Target, an RNA polymerase sigma-70 region 2 domain-containing protein from Bacteroidota: MSYNSRYHHTAVQLQEEHLIIEAAKADPNNFAPLYDKYYKQIFGYLYQRMEDKDTAFDLTSQVFLKALTNLSKYEFKGVPFASWLYRIAHSELMQLFREQKINVVSMRILAT

Starting antibody Fv: VH: EVQLVESGGGLVQPGGSLRLSCAASGFTLSSNFMSWVRQAPGKGLEWVSVIYLEDGTEYADSVKGRFTISRHNSKNTLYLQMNSLRAEDTAVYYCARDTKKGLVWGQGTTVTVSS VL: DIVMTQSPSFLSASVGDRVTITCRASQGIDDFLAWYQQKPGKAPKLLIYAADRLESGVPSRFSGSGSGTEFTLTISSLQPEDFATYYCQQEYELFPITFGQGTKLEIK

Predicted structure:
Amino acid sequence: MSYNSRYHHTAVQLQEEHLIIEAAKADPNNFAPLYDKYYKQIFGYLYQRMEDKDTAFDLTSQVFLKALTNLSKYEFKGVPFASWLYRIAHSELMQLFREQKINVVSMRILAT
Amino acid sequence: EVQLVESGGGLVQPGGSLRLSCAASGFTLSSNFMSWVRQAPGKGLEWVSVIYLEDGTEYADSVKGRFTISRHNSKNTLYLQMNSLRAEDTAVYYCARDTKKGLVWGQGTTVTVSS
Amino acid sequence: DIVMTQSPSFLSASVGDRVTITCRASQGIDDFLAWYQQKPGKAPKLLIYAADRLESGVPSRFSGSGSGTEFTLTISSLQPEDFATYYCQQEYELFPITFGQGTKLEIK
């Protein structure tokens, strides 16, 4: 096996993950393996983009909460579950960025 | 300063193989999503492949099974192995860093697939 | 996949003109849209992100607007260095990354 094979998602690995996702749809207690597998990646993605650890922890928690509460809407299409999680993380980050833009405008108005 | 420098392009026959390199400086490549994006002569931009933080990968349908994205972390270098090349793979290939503001692009390297 | 459609595909204009380029998404993408400028033989350069946020170093004559499915890039007073091809890119889906087909802006 090449060194890179342990980092690629094979068709077998995607099918195994699909079974875990379906179990989690049926029972939220089965979500923990997905959380454990992806937490570090999602946190790393968010922390790199904001450089504030506490905010990155909060957004990471929100990503997994939204993933769990919307898991029934996830449709397996032969791509890693990470792609869906990164979409949620991306949305949360852009929402935070939009909120920060509004807050800056409000502070300028108050200071005048 | 952030820089991305692609190399390894050239002229190759259909069915041939080529490996592109993208040397990164000014940031840690393994801490970023990295993509290849191509542009055929006179055409628009087409995403080719991405590598994630934990070396997970995704590919455009047009290259799946023929192209492999990878990286060497100690060299801070991204690779694209292109096999079974076709005339429609002729393009400038850009290395791109995905940032919160959008893509940061290298200068590109040209691949020509011709008999 | 989110299909991005630009109009016009080609635009001829004079220095000093006000120019508007539009981009339409095949589904709602909120404000997750970037605009790029590309000159011949060069890589694309980021102009605008998050639909209306101007990138550092980009002249203030460039502006973006829109949300949902309809977006515009405006150049308020065209300069000689603005003749280029412009691309929109949706940022709503990370993969696949999809671009508009481009708008080539040429001097009249």
């Amino acid at each position: 096996m090449s060194y890179n094979s342990r980092y690629h998602h094979t068709a077998v690995q995607l099918q195994e993950e699909h079974l875990i996702i379906e179990a989690a749809k049926a029972d939220p207690n089965n979500f923990a393996p997905l959380y454990d597998k992806y937490y570090k990646q999602i946190f790393g993605y968010l922390y790199q983009r904001m450089e504030d650890k506490d905010t990155a922890f909060d957004l990471t928690s929100q990503v997994f909460l939204k993933a769990l509460t919307n898991l029934s809407k996830y449709e397996f299409k032969g791509v890693p579950f990470a792609s869906w999680l990164y979409r949620i993380a991306h949305s949360e980050l852009m929402q935070l960025f939009r909120e920060q833009k509004i807050n800056v405008v409000s502070m300028r108005i108050l200071a005048t | 300063e952030v820089q991305l420098v692609e190399s390894g392009g050239g002229l190759v026959q259909p069915g041939g193989s080529l490996r592109l390199s993208c040397a990164a400086s000014g940031f840690t490549l393994s801490s970023n999503f990295m993509s290849w994006v191509r542009q055929a002569p006179g055409k628009g931009l087409e995403w080719v492949s991405v590598i994630y933080l934990e070396d997970g990968t995704e590919y455009a349908d047009s290259v799946k099974g023929r192209f492999t994205i990878s990286r060497h972390n100690s060299k801070n270098t991204l690779y694209l192995q292109m096999n079974s090349l076709r005339a429609e793979d002729t393009a400038v290939y850009y290395c791109a860093r995905d940032t919160k503001k959008g893509l940061v692009w290298g200068q590109g390297t040209t691949v020509t697939v011709s008999s | 996949d989110i299909v991005m459609t630009q109009s016009p595909s080609f635009l001829s204009a004079s220095v000093g003109d006000r120019v508007t380029i539009t981009c339409r998404a095949s589904q709602g993408i909120d404000d997750f849209l970037a605009w790029y400028q590309q000159k011949p033989g060069k890589a694309p350069k980021l102009l605008i992100y998050a639909a209306d946020r101007l990138e550092s170093g980009v002249p203030s004559r460039f502006s973006g607007s829109g949300s949902g499915t309809e977006f515009t890039l405006t150049i308020s007073s065209l300069q000689p260095e603005d003749f280029a091809t412009y691309y929109c890119q949706q940022e709503y889906e990370l993969f696949p990354i999809t671009f508009g087909q481009g708008t080539k802006l040429e001097i009249k």

The site is helical and draws on two stretches of the target, Lys37 to Arg49 and Ala82 to Lys101. It mixes aromatic and greasy side chains (Tyr45, Tyr86, Met94, Phe97) with basic ones (Arg49, Arg87, Arg98, Lys101). Antibody residues are marked VH or VL and numbered sequentially along each chain; unmarked residues belong to the target. All structures and outcomes here are model predictions, not experimental measurements.

Round 1. What does VL Phe32Tyr + Asp52Gly do to the starting design? VL Phe32 rests against Met94, and VL Asp52 forms a salt bridge with Lys101.

Result: The pair is expected to hurt, and the model cannot place the antibody reliably. Glycine cannot keep the salt bridge, and a hydroxyl may sit poorly near methionine, but either mutation could be responsible.

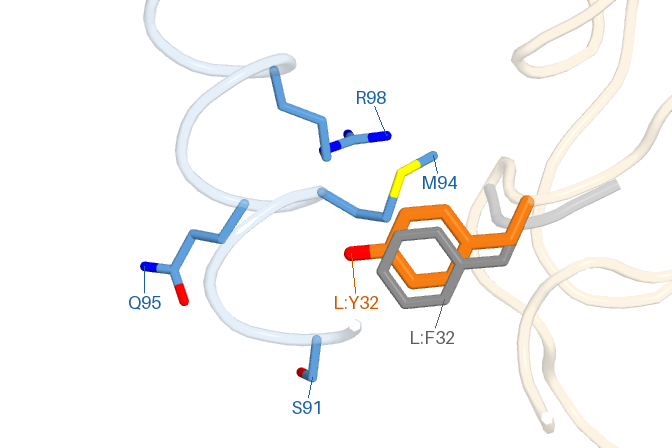
VL Phe32Tyr near Met94 and Arg98, with the old side chain gray, the new one orange and the target's residues blue. In every panel, a dashed line is a polar contact in that particular model; the text follows the consensus of the predictions, so the two can differ.

Round 2. How does VH Phe33Glu + Glu58Gly + Asp98Tyr fare? VH Phe33 lies against Tyr45 and Tyr86, VH Glu58 hydrogen-bonds to Ser83, and VH Asp98 shares a backbone hydrogen bond with Arg49.

Result: The modelled interaction gets weaker, with no dependable binding geometry. Putting a charge beside two aromatic rings is a plausible cost, as is removing two acids from a basic site.

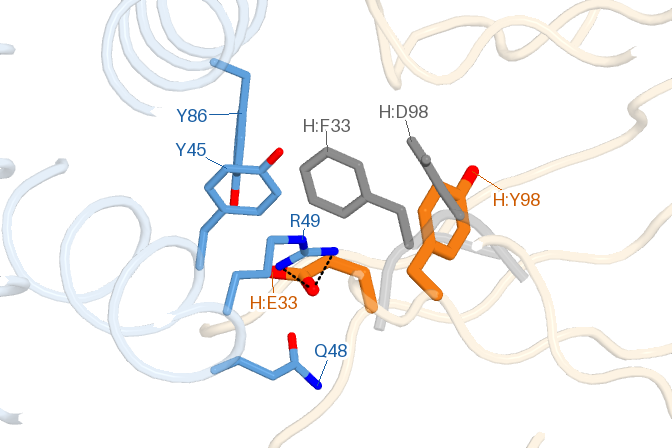
VH Phe33Glu and Asp98Tyr with Tyr45, Gln48, Arg49 and Tyr86.

Round 3. What follows from VH Tyr52Asn + Asp55Thr + Glu58Asn? In this CDR-H2 stretch, VH Tyr52 leans on Tyr86, VH Asp55 touches Tyr7, and both VH Tyr52 and VH Glu58 hydrogen-bond to Ser83.

Result: The variant is predicted to bind much more weakly, and its placement is uncertain. The shorter asparagines may fail to reach Ser83 or cover Tyr86.

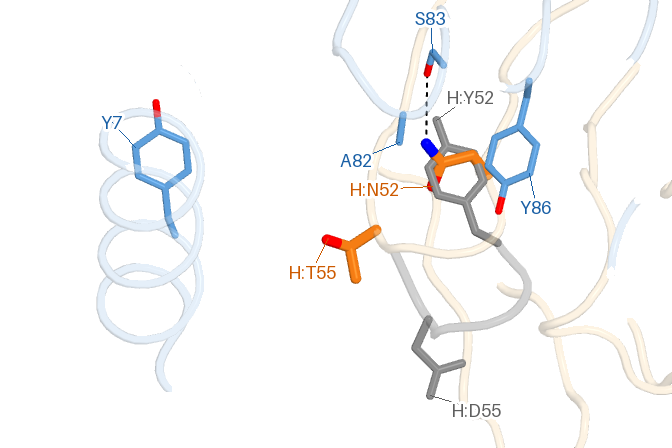
VH Tyr52Asn and Asp55Thr with Tyr7, Ala82, Ser83 and Tyr86.

Round 4. What about VH Phe33Ser + VL Asp52Trp? The old residues supply the contact with Tyr45 and Tyr86 and the salt bridge to Lys101, respectively.

Result: This is predicted to be deleterious, and no trustworthy complex emerges. Serine offers the tyrosines little surface and tryptophan has no charge to pair with lysine, so both may contribute.

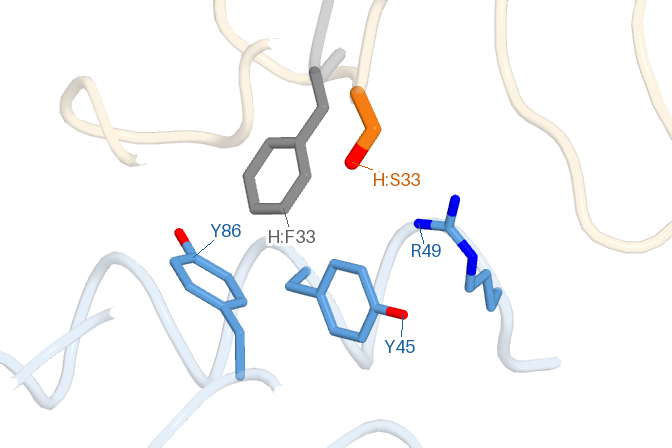
VH Phe33Ser beside Tyr45, Arg49 and Tyr86.

Round 5. What happens with VH Glu58Tyr + Thr99Arg + VL Tyr49Val? VH Glu58 bonds to Ser83, VH Thr99 just grazes Arg49, and the framework residue VL Tyr49 has no consistent target contact.

Result: The combination is expected to hurt badly, leaving the docking unresolved. The new arginine might repel Arg49, the Ser83 bond may be lost, or the framework mutation could disturb nearby loops.

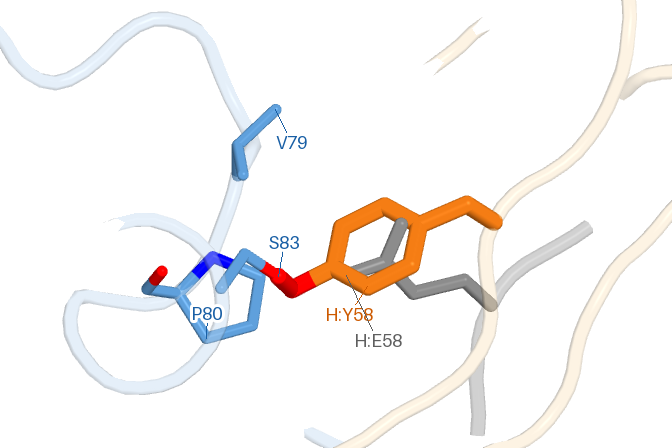
VH Glu58Tyr near Val79, Pro80 and Ser83.

Round 6. Where does VH Phe33Asn + VL Glu91His lead? VH Phe33 contacts Tyr45 and Tyr86, while VL Glu91 has a backbone hydrogen bond with His90.

Result: The modelled interaction gets far weaker, without a credible pose. Three polar replacements of VH Phe33 have now appeared in weaker designs, always with other mutations, which hints at a need for hydrophobic surface. The starting design remains the running best.

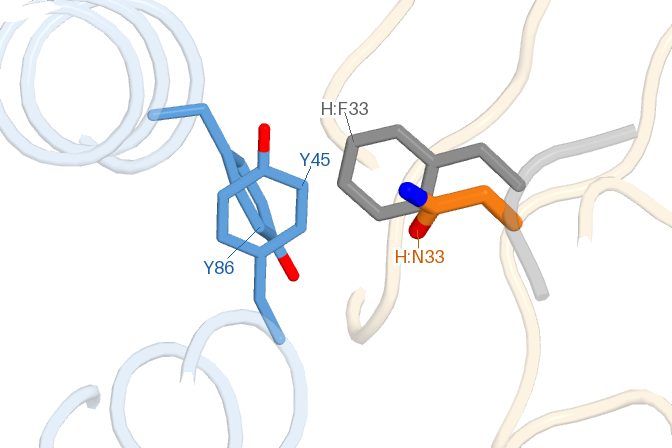
VH Phe33Asn next to Tyr45 and Tyr86.

Round 7. What is the effect of VL Arg53Tyr + Tyr92Glu? VL Arg53 lies against Lys101, bringing two positive charges together, and VL Tyr92 only brushes His90.

Result: The pair is expected to help and becomes the running best. VL Glu92 gains a backbone hydrogen bond with His90, while VL Tyr53 makes no lasting contact. Both mutations make the antibody more negative, which may suit this basic surface, but this round cannot separate them.

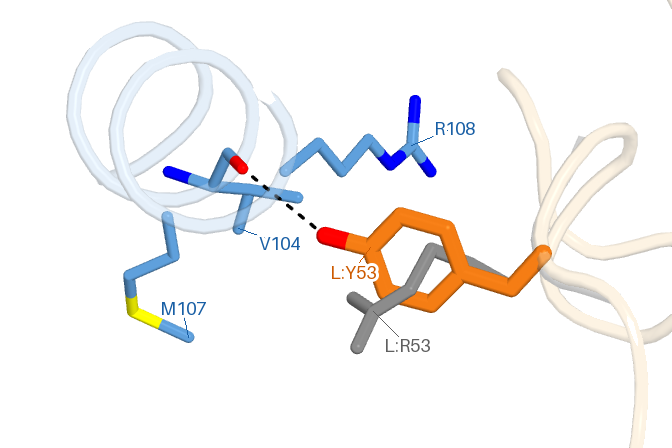
VL Arg53Tyr near Val104, Met107 and Arg108, with the old binder laid onto the new pose.

Round 8. How does the new running best respond to VH Tyr52Arg + Glu54Tyr? VH Tyr52 now rests on Ser83 and Tyr86, and VH Glu54 on Gln41.

Result: It is predicted to bind more weakly. The pose moves, with VH Arg52 hydrogen-bonding to Ser83 and touching Tyr86, and VH Tyr54 meeting Lys40 and Gln41. These contacts do not explain the loss, though added positive charge near Lys40 and Arg87 might.

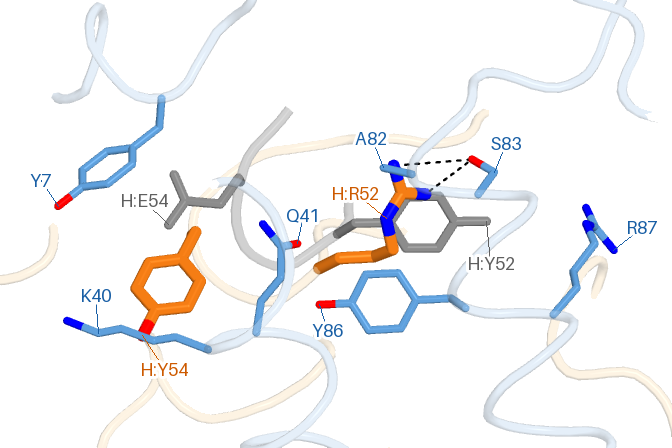
VH Tyr52Arg and Glu54Tyr with Lys40, Gln41, Ser83, Tyr86 and Arg87.

Round 9. What comes of VL Tyr53Arg + Glu92Asp? VL Tyr53 has no regular partner, and VL Glu92 has its backbone bond with His90.

Result: The pair is predicted to be neutral, so the running best stands. In a shifted pose, VL Asp92 keeps the bond and VL Arg53 holds no stable contact. Since the original arginine returns at no net cost, the acid at VL 92 probably accounts for the gain in round 7.

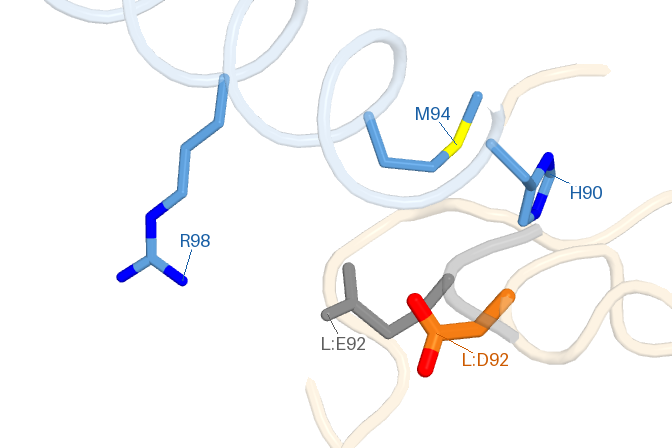
VL Glu92Asp with His90, Met94 and Arg98.

Round 10. What does VL Asp31Ser do alone? VL Asp31 began in a salt bridge with Arg98, but has no persistent contact in the running best.

Result: The modelled interaction gets stronger, and the mutation is carried forward. VL Ser31 settles against Lys101. An acid without a partner can be costly to shield from water, so removing it may help even at a basic site.

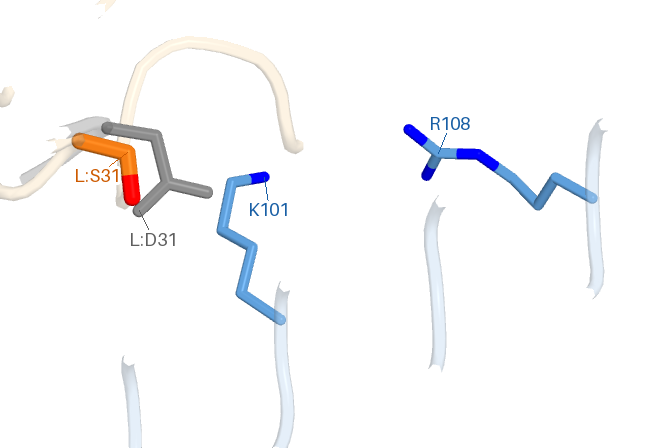
VL Asp31Ser near Lys101 and Arg108.

Round 11. How does VL Phe32Met + Leu94Arg turn out? VL Phe32 now spans Met94, Phe97 and Arg98, and VL Leu94 nestles against Tyr86 and His90.

Result: These mutations are predicted to be strongly deleterious, and the model settles on no reliable arrangement. Methionine lacks the ring's broad face, while arginine puts positive charge at a hydrophobic contact close to Arg87. Either could matter.

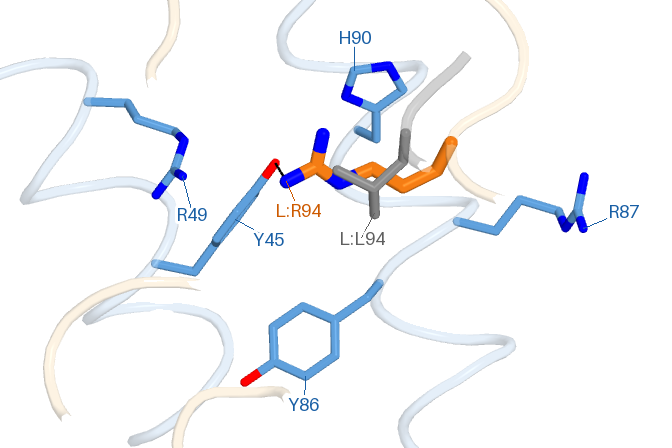
VL Leu94Arg among Tyr45, Arg49, Tyr86, Arg87 and His90.

Round 12. And VL Leu94Phe by itself? The leucine it replaces sits against Tyr86 and His90.

Result: The antibody is predicted to bind far more weakly, with no convincing placement. This single mutation keeps the position hydrophobic, so size or shape is the likely problem: a rigid ring may not fit where leucine does.

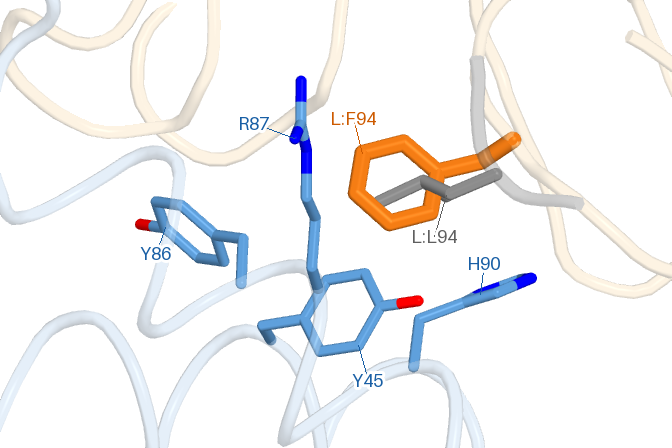
VL Leu94Phe among Tyr45, Tyr86, Arg87 and His90.

Round 13. What does VH Ser31Asp + Phe33Leu + VL Glu91Arg bring? VH Ser31 has a backbone hydrogen bond with Gln48, VH Phe33 contacts Tyr45 and Tyr86, and VL Glu91 has its backbone bond with His90.

Result: The trio is predicted to be beneficial, and all three join the running best. VH Leu33 keeps the Tyr45 contact, VH Asp31 only skims Gln48, and VH Leu53 gains contact with Gly44. VL Arg91 retains the His90 bond but lies near the like-charged Arg49. The contacts give no clear explanation; perhaps the smaller, still hydrophobic leucine lets the heavy chain seat better.

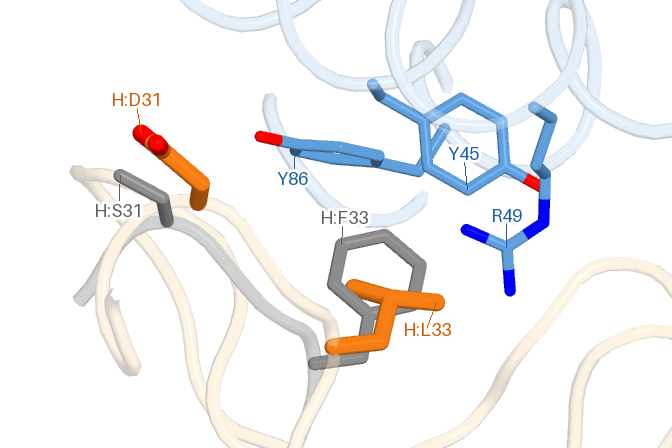
VH Phe33Leu and Ser31Asp with Tyr45, Arg49 and Tyr86.

Round 14. What is the outcome of VH Leu53Met + VL Ser31Lys + Arg91His? VH Leu53 covers Gln41, Gly44 and Tyr45 and has a backbone hydrogen bond with Tyr86. VL Ser31 hydrogen-bonds to Lys101, and VL Arg91 bonds to His90 near Arg49.

Result: Predicted binding is about unchanged, and the running best stays. In a shifted pose, VH Met53 covers the same patch without the Tyr86 bond, VL Lys31 loses Lys101, and VL His91 keeps the His90 bond without the charge conflict. VH Asp55 trades its Gln41 hydrogen bond for a Lys37 salt bridge, and VH Lys100 and VH Lys101 reach Val105. Gains and losses probably cancel.

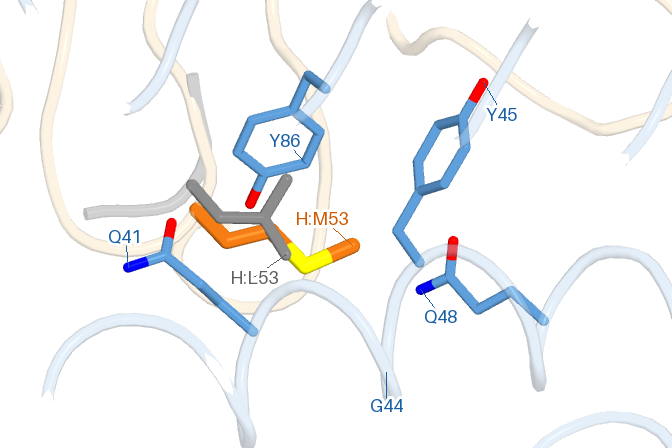
VH Leu53Met with Gln41, Gly44, Tyr45, Gln48 and Tyr86.

Round 15. How does VH Glu58Leu + VL Tyr53Ile + Leu94Ile compare? VH Glu58 now holds Ser83 by a hydrogen bond and Arg87 by a salt bridge. VL Tyr53 hardly reaches Lys101, and VL Leu94 contacts Tyr86 and His90.

Result: This set is expected to hurt considerably. VH Leu58 and VL Ile53 find no steady partners, and VL Ile94 meets Tyr45, Arg87 and His90 but leaves Tyr86. As the pose changes, VH Tyr52 gains Ala82 and a Ser83 hydrogen bond, while VH Leu53 loses Tyr45 and VH Asp55 loses its Gln41 bond. The missing acid and isoleucine's different branching are both suspects.

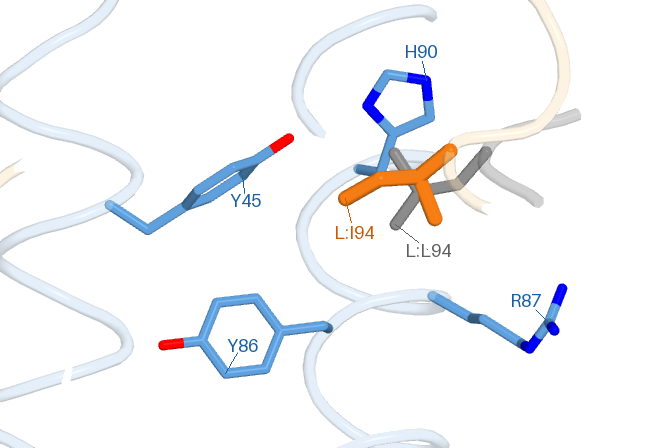
VL Leu94Ile among Tyr45, Tyr86, Arg87 and His90.

Round 16. What happens with VH Glu54Asp + Glu58Gln + VL Glu92Asp? VH Glu54 touches Gln41, VH Glu58 engages Ser83 and Arg87, and VL Glu92 has its His90 bond plus a salt bridge with Arg98.

Result: The modelled interaction gets much weaker. VH Asp54 adds a backbone bond with Gln41 and VL Asp92 keeps both interactions, but VH Gln58 scarcely meets Ser83 or Arg87. The pose slides, breaking hydrogen bonds from VH Asp55 to Gln41 and VL Phe95 to Arg87. Losing the charge at VH 58 is the likeliest cause, though it is not isolated.

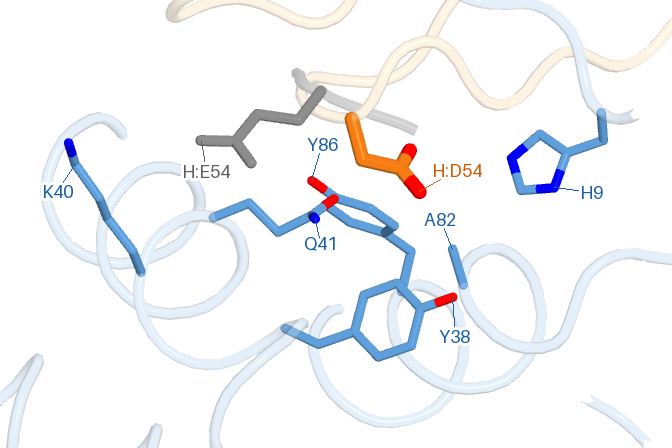
VH Glu54Asp near Tyr38, Lys40, Gln41 and Tyr86.

The overall best is the round 13 design, carrying VH Ser31Asp + Phe33Leu and VL Asp31Ser + Arg53Tyr + Glu91Arg + Tyr92Glu. It is predicted to bind far more tightly than the start, with moderate confidence in its interface.

Its sequence: VH: EVQLVESGGGLVQPGGSLRLSCAASGFTLSDNLMSWVRQAPGKGLEWVSVIYLEDGTEYADSVKGRFTISRHNSKNTLYLQMNSLRAEDTAVYYCARDTKKGLVWGQGTTVTVSS VL: DIVMTQSPSFLSASVGDRVTITCRASQGIDSFLAWYQQKPGKAPKLLIYAADYLESGVPSRFSGSGSGTEFTLTISSLQPEDFATYYCQQREELFPITFGQGTKLEIK

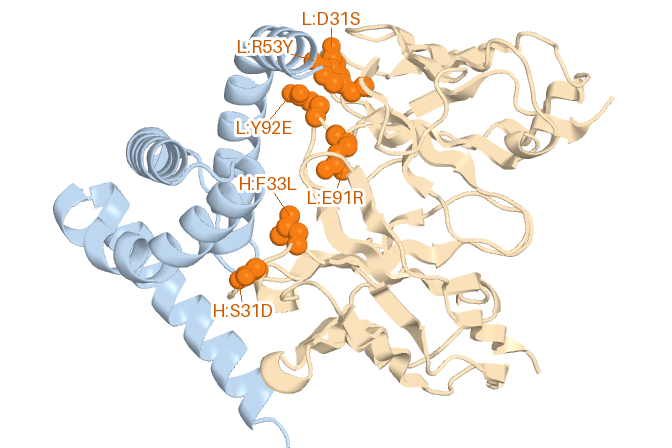
The whole final complex, with the target pale blue, the binder pale orange and side chains that differ from the start as orange spheres.

So what does this target want from a binder? The predictions favor well-fitted hydrophobic side chains: leucine at VH 33 against Tyr45, leucine or perhaps methionine at VH 53 over Gly44, leucine at VL 94 against Tyr86 and His90, and phenylalanine at VL 32 across Met94 and Phe97. VH Tyr52 adds an aromatic contact with Tyr86.

Around these, they favor acids with definite partners: VH Glu58 for Ser83 and Arg87, VH Asp98 for Arg49, and VL Asp30 and an acid at VL 92 for Arg98. At VL 31, serine is preferred to an unpaired aspartate. VL 91 bonds to His90 through the backbone and appears to accept varied side chains.

The clearest thing to avoid is phenylalanine at VL 94. The predictions also argue against other replacements there, polar residues at VH 33 and removal of the acid at VH 58, although that evidence comes from combined mutations.